Engineer: How does a binder grip exposed hydrophobic side chains when charged residues lie all around them? That is the problem at this site on a bacterial DUF4258 domain-containing protein.

The target sequence is: MHIDTLTFIKACIKHRKILWTYHVNMRLKKRFIPRDAILFSVNTYEIIEEYPRDKYLPSYLIYAAYKDLIIHIQIAVDINNDSITIVTAYRPTLDKWEMDLKTRRKP

The starting nanobody is: QLQLVESGGGLVQAGGSLRLSCTASGSVYVAGWFRQGPGKEREFVAVIEWDDGSAYYVDSVKGRFTISRDNAKNTLYLQMNSLKSEDTAVYYCAALRLVRGPAIYWGKGTRVTVSS

Folding the sequences together gives this model.
């Protein structure tokens, strides 16, 4: 059975099949991004970029909206272990992203 | 639904100045100005983050145009100085609003004509 990548990511979020590293937790705190912004925004998720050559696992950049915050979440997908890893998360800025906060400005 | 009302357009000689205003009927997350010249596609001019005022401009207007906002009046501004004939366009206010999901809203536009 094949499911699309976004459906797999959403299922892992909903069933807590998420790997959180110490470094990611520290990064989220420094950026004032609560875990709730990742966990409770799943219905807003959109894949806006794909990185198939990232290390051992493909990763995806997710656009998410939570209350008064828009964030980007980079998620590595491990289908074989039925899990995801949060690689990073940040609040997109207008110097790098167009007004929709989904389209990267060209260099 | 968010309403955006522009004003301040008009006819000005090259080298002159205009100030555009856009009043929003509700909260905004990001707001900006776009323009469409005769026979051209709509293009980005300037955007501003509502909470901290961080702004970003297209290169062709840097140093001449300044975007700003007034939280108390819920109003977006574009100060346009050293105007050129190439700035002739209909200028549109736009806003990203997060209430009931993210969406971009557009004003009806205000015409700016720069004569040589």
């Amino acid at each position: 059975m094949h499911i699309d990548t976004l459906t797999f990511i959403k299922a892992c979020i909903k069933h807590r099949k998420i790997l959180w590293t110490y470094h990611v937790n520290m990064r989220l705190k420094k950026r004032f991004i609560p875990r709730d912004a990742i966990l409770f925004s799943v219905n807003t998720y959109e894949i806006i970029e794909e990185y198939p050559r990232d290390k051992y696992l493909p990763s995806y950049l997710i656009y998410a909206a939570y209350k008064d915050l828009i964030i980007h979440i980079q998620i590595a997908v491990d289908i074989n272990n039925d899990s995801i890893t949060i690689v990073t998360a940040y609040r997109p800025t207008l110097d790098k992203w167009e007004m929709d906060l989904k389209t990267r400005r060209k260099p | 639904q968010l309403q955006l009302v522009e004003s301040g357009g008009g006819l000005v000689q090259a080298g002159g100045s205009l100030r555009l205003s856009c009043t929003a009927s509700g909260s905004v997350y990001v707001a900006g100005w776009f323009r469409q010249g005769p026979g051209k596609e709509r293009e980005f001019v300037a955007v501003i983050e509502w909470d901290d005022g961080s702004a970003y401009y297209v290169d062709s207007v840097k140093g001449r145009f300044t975007i700003s906002r007034d939280n108390a009046k819920n109003t977006l501004y574009l100060q346009m100085n050293s105007l050129k004939s190439e700035d002739t366009a209909v200028y549109y206010c736009a806003a990203l609003r997060l209430v009931r999901g993210p969406a971009i809203y557009w004003g009806k536009g205000t015409r700016v004509t720069v004569s040589s």

Analyst: Each effect on binding described here, like each structure, comes from a prediction model and not from an experiment. Numbering is sequential along each chain, and residues belong to the binder unless marked as the target's. The site spans target strands, including Y63, A65, L69 and I70, and target loops, where L94, M99 and L101 mix with D68, R91, D95, D100 and R105.

Engineer: The first trial is A95P, at an alanine that grazes target M99. How does it fare?

Analyst: It comes out far behind the start in the prediction, with no reliable binding geometry. Proline removes a backbone hydrogen bond donor and may distort the strand leading into the third binding loop.

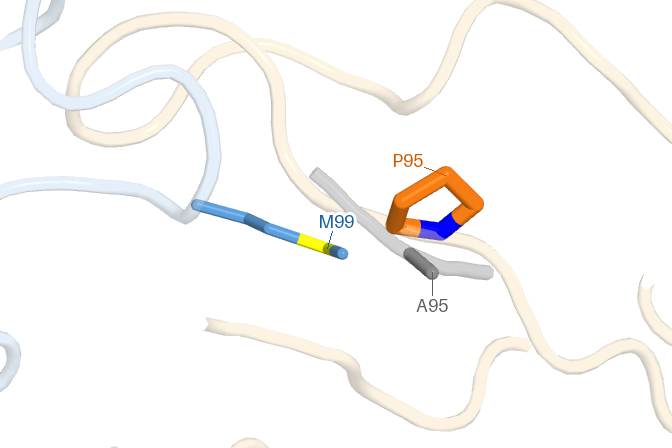
A95P is laid onto the earlier pose near target M99, with the old side chain gray, the new one orange and the target blue. Each close-up shows one of several predicted models, with close polar atoms joined by dashes; the description keeps to bonds found in a majority of the models.

Engineer: What about G101K? That glycine has no consistent target contact.

Analyst: Predicted affinity rises, making this the current lead. The lysine finds no regular partner either, so contacts do not explain the gain.

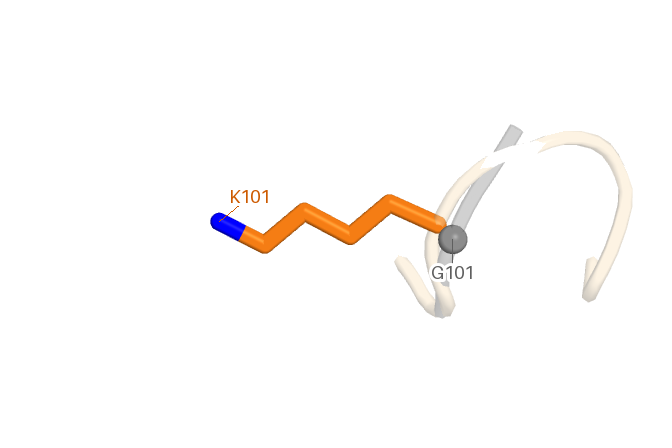
G101K is shown with no target residue close enough to draw.

Engineer: A94 rests against target M99. What does A94L do?

Analyst: Computed binding goes down sharply, and the binder cannot be placed with confidence. Leucine probably needs more room than exists beside the methionine.

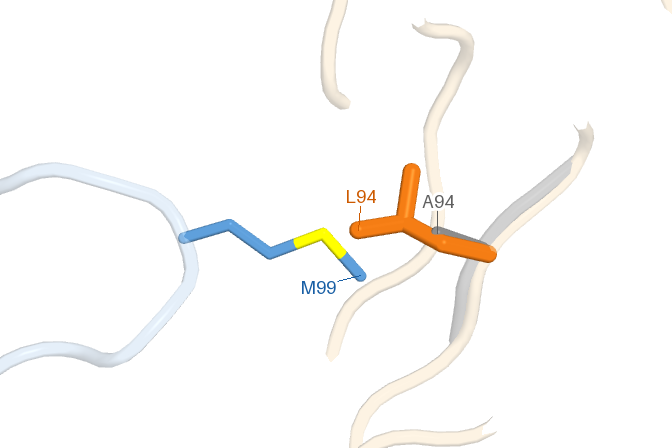
A94L is laid onto the earlier pose beside target M99.

Engineer: And A31I, where the alanine only brushes target M99?

Analyst: That replacement is computed to be highly unfavorable. No dependable complex emerges, but a branched side chain may crowd the methionine or the binder's own fold.

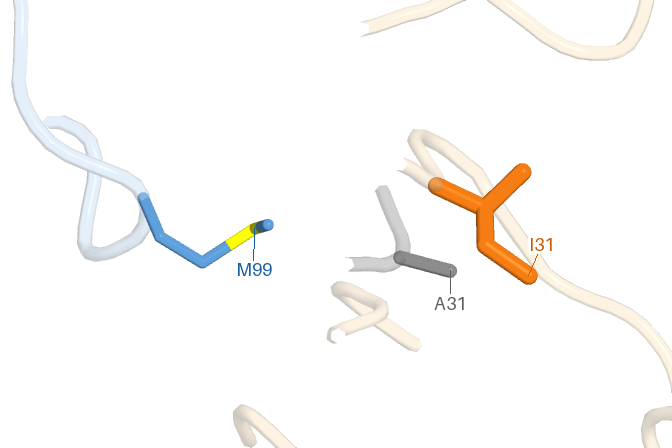
A31I appears with target M99.

Engineer: A103 makes no lasting contact with the target. How does A103T compare?

Analyst: It comes out ahead in the prediction and joins G101K in the current lead. Threonine also lacks a stable target contact, so any effect on loop shape is conjecture.

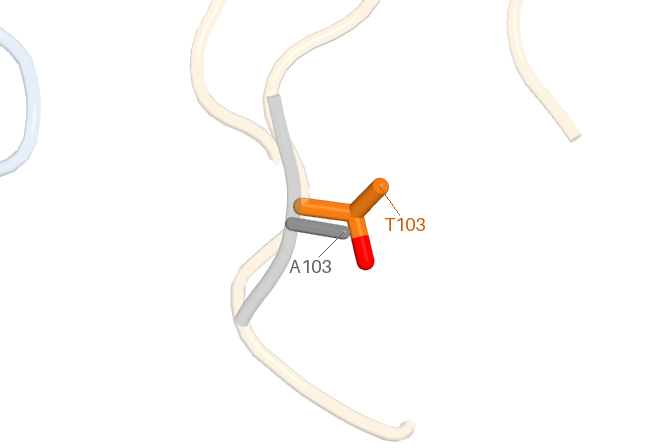
A103T is shown with no target residue in drawing range.

Engineer: L96 lies against target L101. What happens with L96V?

Analyst: Predicted affinity falls steeply. Valine touches target M99 instead, which suggests that leucine's extra length is needed to reach target L101.

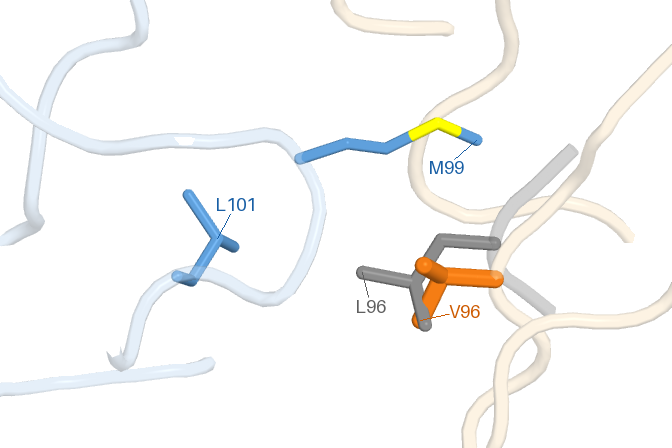
L96V appears with target M99 and L101.

Engineer: Y29N comes with A94S. The tyrosine contacts target I70 and L101 and hydrogen-bonds to that isoleucine's backbone, while the alanine meets target M99. What is the result?

Analyst: The pair is predicted to be very harmful, leaving the binder's placement uncertain. Losing the ring and putting a hydroxyl beside methionine could each cost hydrophobic packing, but this trial cannot separate them.

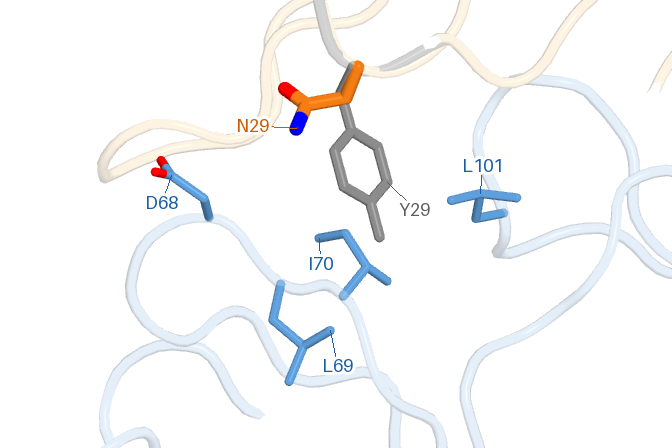
Y29N is laid onto the earlier pose near target D68, L69, I70 and L101.

Engineer: L98 lies along target D68, L69 and I70. What about L98E?

Analyst: Computed binding drops a long way, and no convincing arrangement appears. Glutamate plausibly sacrifices nonpolar contact while bringing a negative charge toward target D68.

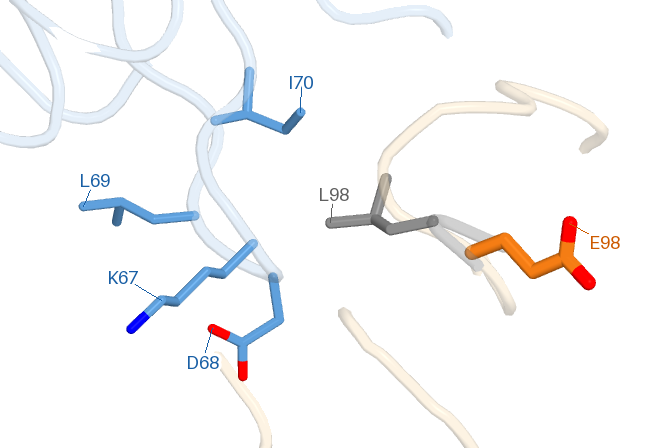
L98E appears with target K67, D68, L69 and I70.

Engineer: How does I48V do, given that the isoleucine just skims target L94?

Analyst: It comes out behind in the prediction. Valine keeps the same faint contact, so the interface offers no clear explanation. Packing within the binder may be involved.

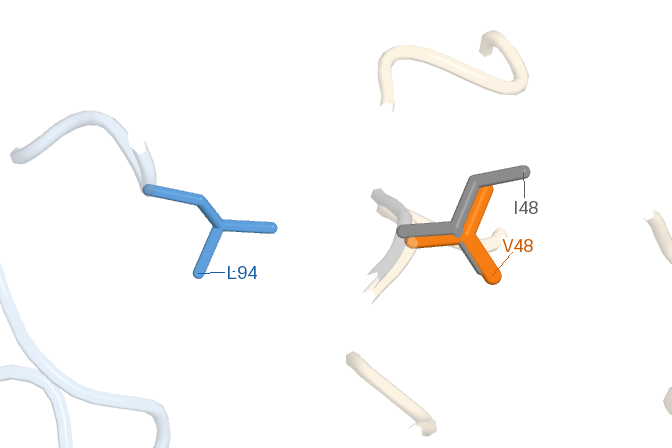
I48V is shown near target L94.

Engineer: A95G and L96M change the light touch on target M99 and the contact with target L101. How do they fare together?

Analyst: They are computed to be strongly unfavorable, with no trustworthy pose. Glycine could loosen the backbone, and flexible methionine could fit less well than leucine. Either or both may be responsible.

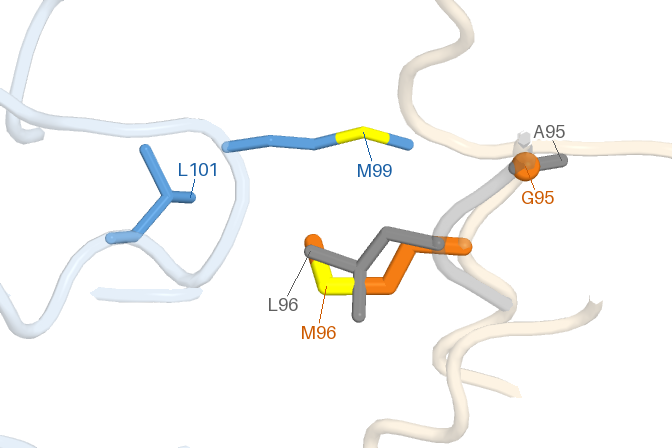
A95G and L96M are laid onto the earlier pose near target M99 and L101.

Engineer: What of Y29T alone, at the tyrosine that touches target I70 and L101 and bonds to the backbone?

Analyst: Predicted affinity falls greatly, and the binding geometry is unresolved. Threonine has a hydroxyl too, but is probably too short to reach the backbone of target I70 or cover what the ring covers.

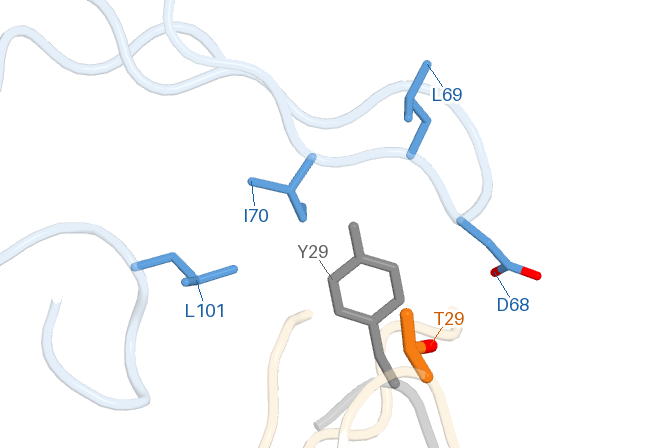
Y29T appears with target D68, L69, I70 and L101.

Engineer: E49 leans on target L94, and D52 has no regular target partner. What do E49D and D52S do?

Analyst: Computed binding goes up, and both enter the current lead. D49 only grazes target L94, and S52 makes no persistent contact. Drawing a carboxylate back from the leucine or shedding a negative charge might help, but neither replacement can be credited alone.

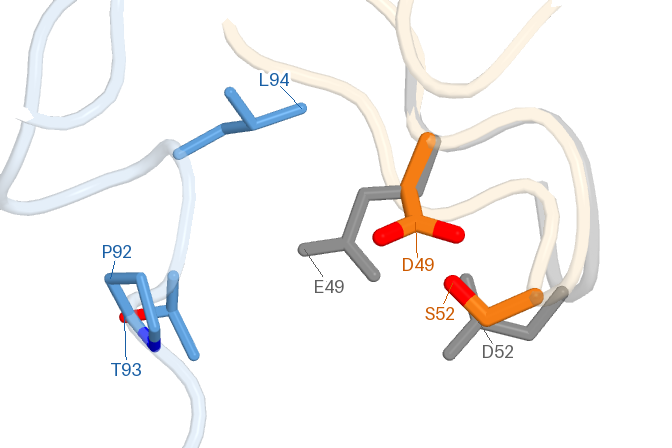
E49D and D52S are shown with target P92, T93 and L94.

Engineer: Y56 touches target L94, D95 and R105, and A94 touches target M99. How about Y56Q with A94M?

Analyst: That variant lands far behind in the prediction and has no well-defined pose. Methionine may crowd position 94, as leucine seems to, so the cost of losing the tyrosine remains unknown.

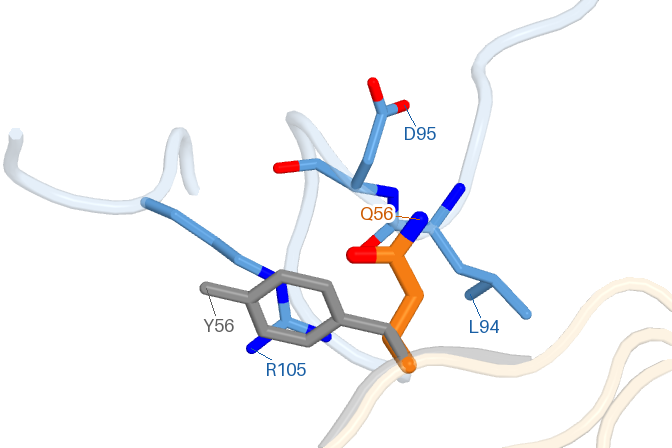
Y56Q is laid onto the earlier pose near target L94, D95 and R105.

Engineer: V30 contacts target L94 and M99, whereas S52 has no settled contact. What follows from V30N and S52G?

Analyst: Together they are predicted to be severely harmful. N30 retains target L94 but loses target M99. Y29 loses its backbone hydrogen bond, and both Y29 and L96 part from target L101. A polar amide in this nonpolar patch may shift the interface, though the glycine could contribute.

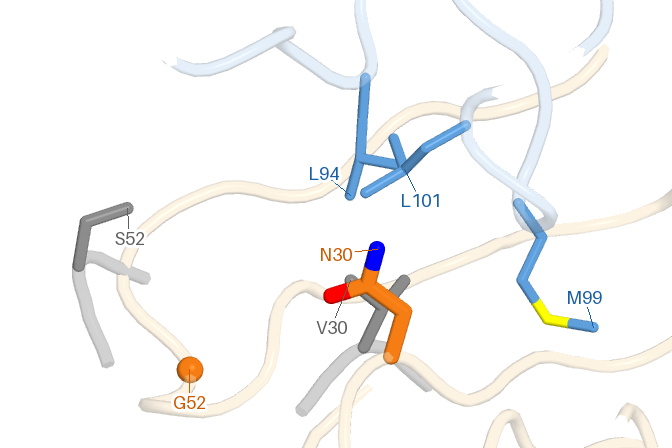
V30N and S52G appear with target L94, M99 and L101.

Engineer: And L98I with V99S? The leucine meets target D68, L69 and I70, while the valine has no consistent partner.

Analyst: The pair is predicted to be harmless but no improvement, so the current lead stays. I98 keeps those contacts, S99 remains unengaged, and P102 gains contact with target Y63. Unlike glutamate, isoleucine seems to preserve the nonpolar surface suited to position 98.

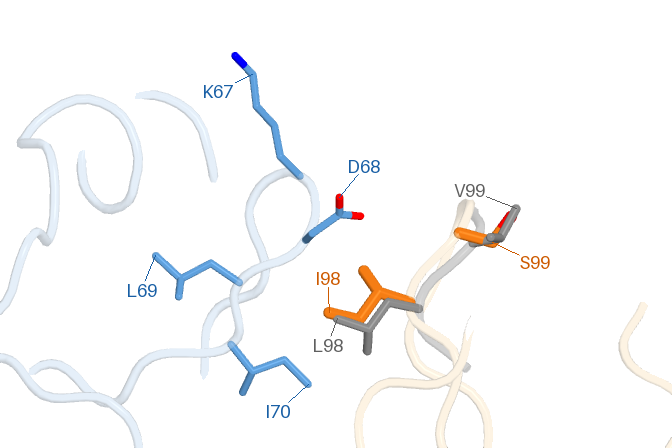
L98I and V99S are shown with target K67, D68, L69 and I70.

Engineer: R100 has no sustained target contact. What does R100N change?

Analyst: Computed binding is about level, and the replacement is not carried forward. Asparagine finds no partner either, suggesting that this charge matters little.

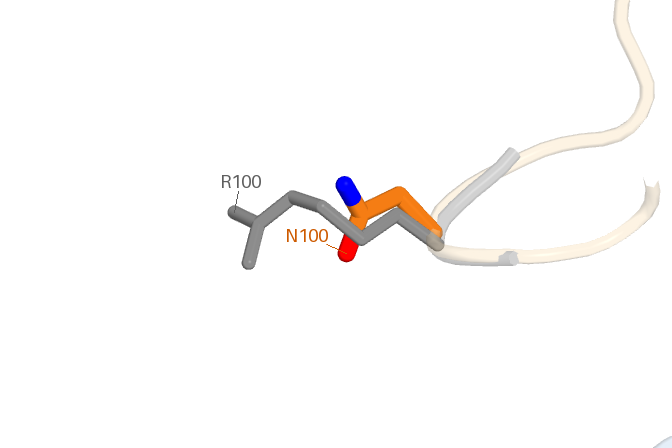
R100N is shown with no target residue near enough to include.

Engineer: Y29 now lies against target L69, I70 and L101, keeping its backbone bond, and V47 touches target L94 and M99. How do Y29R and V47I fare?

Analyst: Predicted affinity falls by a wide margin. R29 merely brushes target D68, I47 keeps only target L94, and L98 loses target L69. Arginine probably substitutes poorly for the ring, although the larger isoleucine may also disturb the fit.

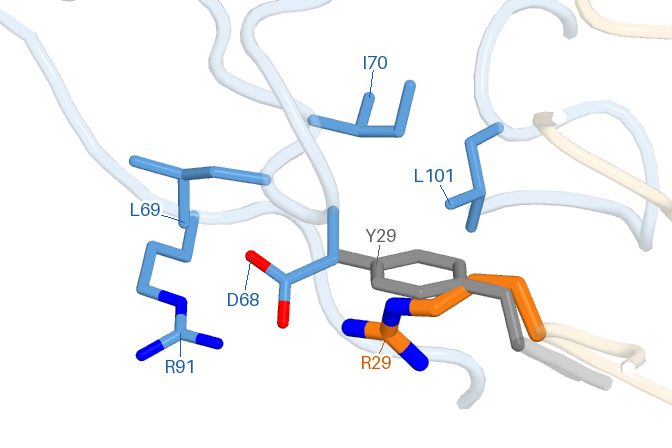
Y29R appears with target D68, L69, I70, R91 and L101.

Engineer: L96 contacts target L101, and P102 rests on target A65 and I70. What about L96E with P102G?

Analyst: The combination is computed to be very unfavorable, with no credible bound arrangement. A charge facing leucine and the loss of proline's rigid ring are both plausible causes.

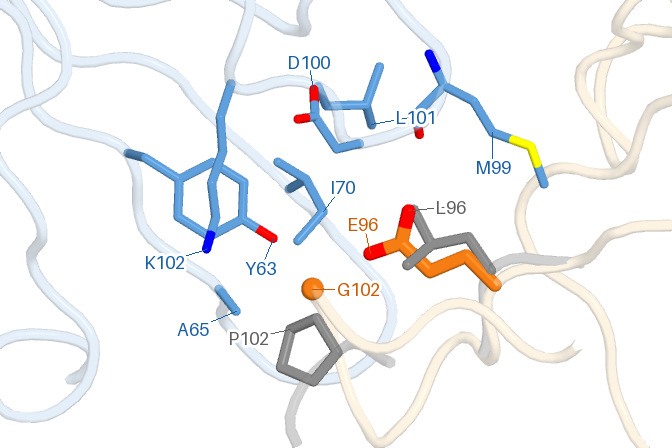
L96E and P102G are laid onto the earlier pose near target Y63, A65, I70, M99, D100, L101 and K102.

Engineer: Which design ranks best overall?

Analyst: The one carrying E49D, D52S, G101K and A103T comes out far ahead of the start in the prediction, with a confidently modelled interface.

Its sequence is: QLQLVESGGGLVQAGGSLRLSCTASGSVYVAGWFRQGPGKEREFVAVIDWDSGSAYYVDSVKGRFTISRDNAKNTLYLQMNSLKSEDTAVYYCAALRLVRKPTIYWGKGTRVTVSS

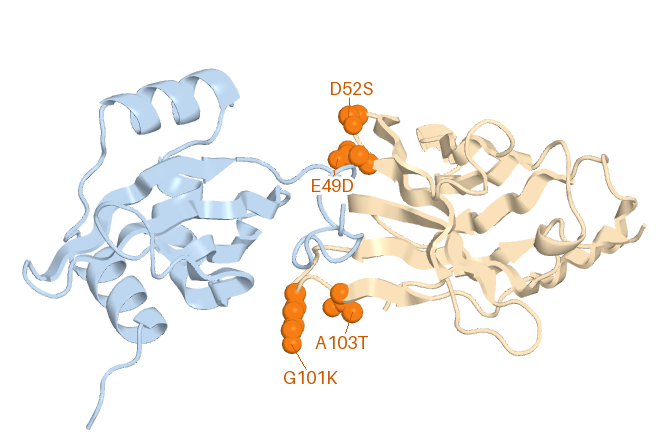
The final complex shows the target in pale blue and the binder in pale orange, with side chains that differ from the start as orange spheres.

Engineer: What does this target want from a binder?

Analyst: The predictions favor a closely fitted, mostly hydrophobic face. Tyrosine at 29 covers target L69, I70 and L101 and hydrogen-bonds to the backbone of target I70. Leucine at 96 reaches target L101, and leucine or apparently isoleucine at 98 follows target D68 through I70. Around target M99 sit V30, F34, V47, A94 and I104, with alanine preferred over the alternatives tried at 31, 94 and 95. V30, V47 and Y56 cover target L94, and P102 meets target A65 and I70, though no trial isolates those binder residues.

The predictions disfavor bulk at 31 or 94, proline at 95, shorter side chains at 29 or 96, and an acid at 98. The computed gains come from polar or charged replacements at 101, at 103, and at 49 and 52 together, where the new side chains have little or no target contact and the hydrophobic center is left intact.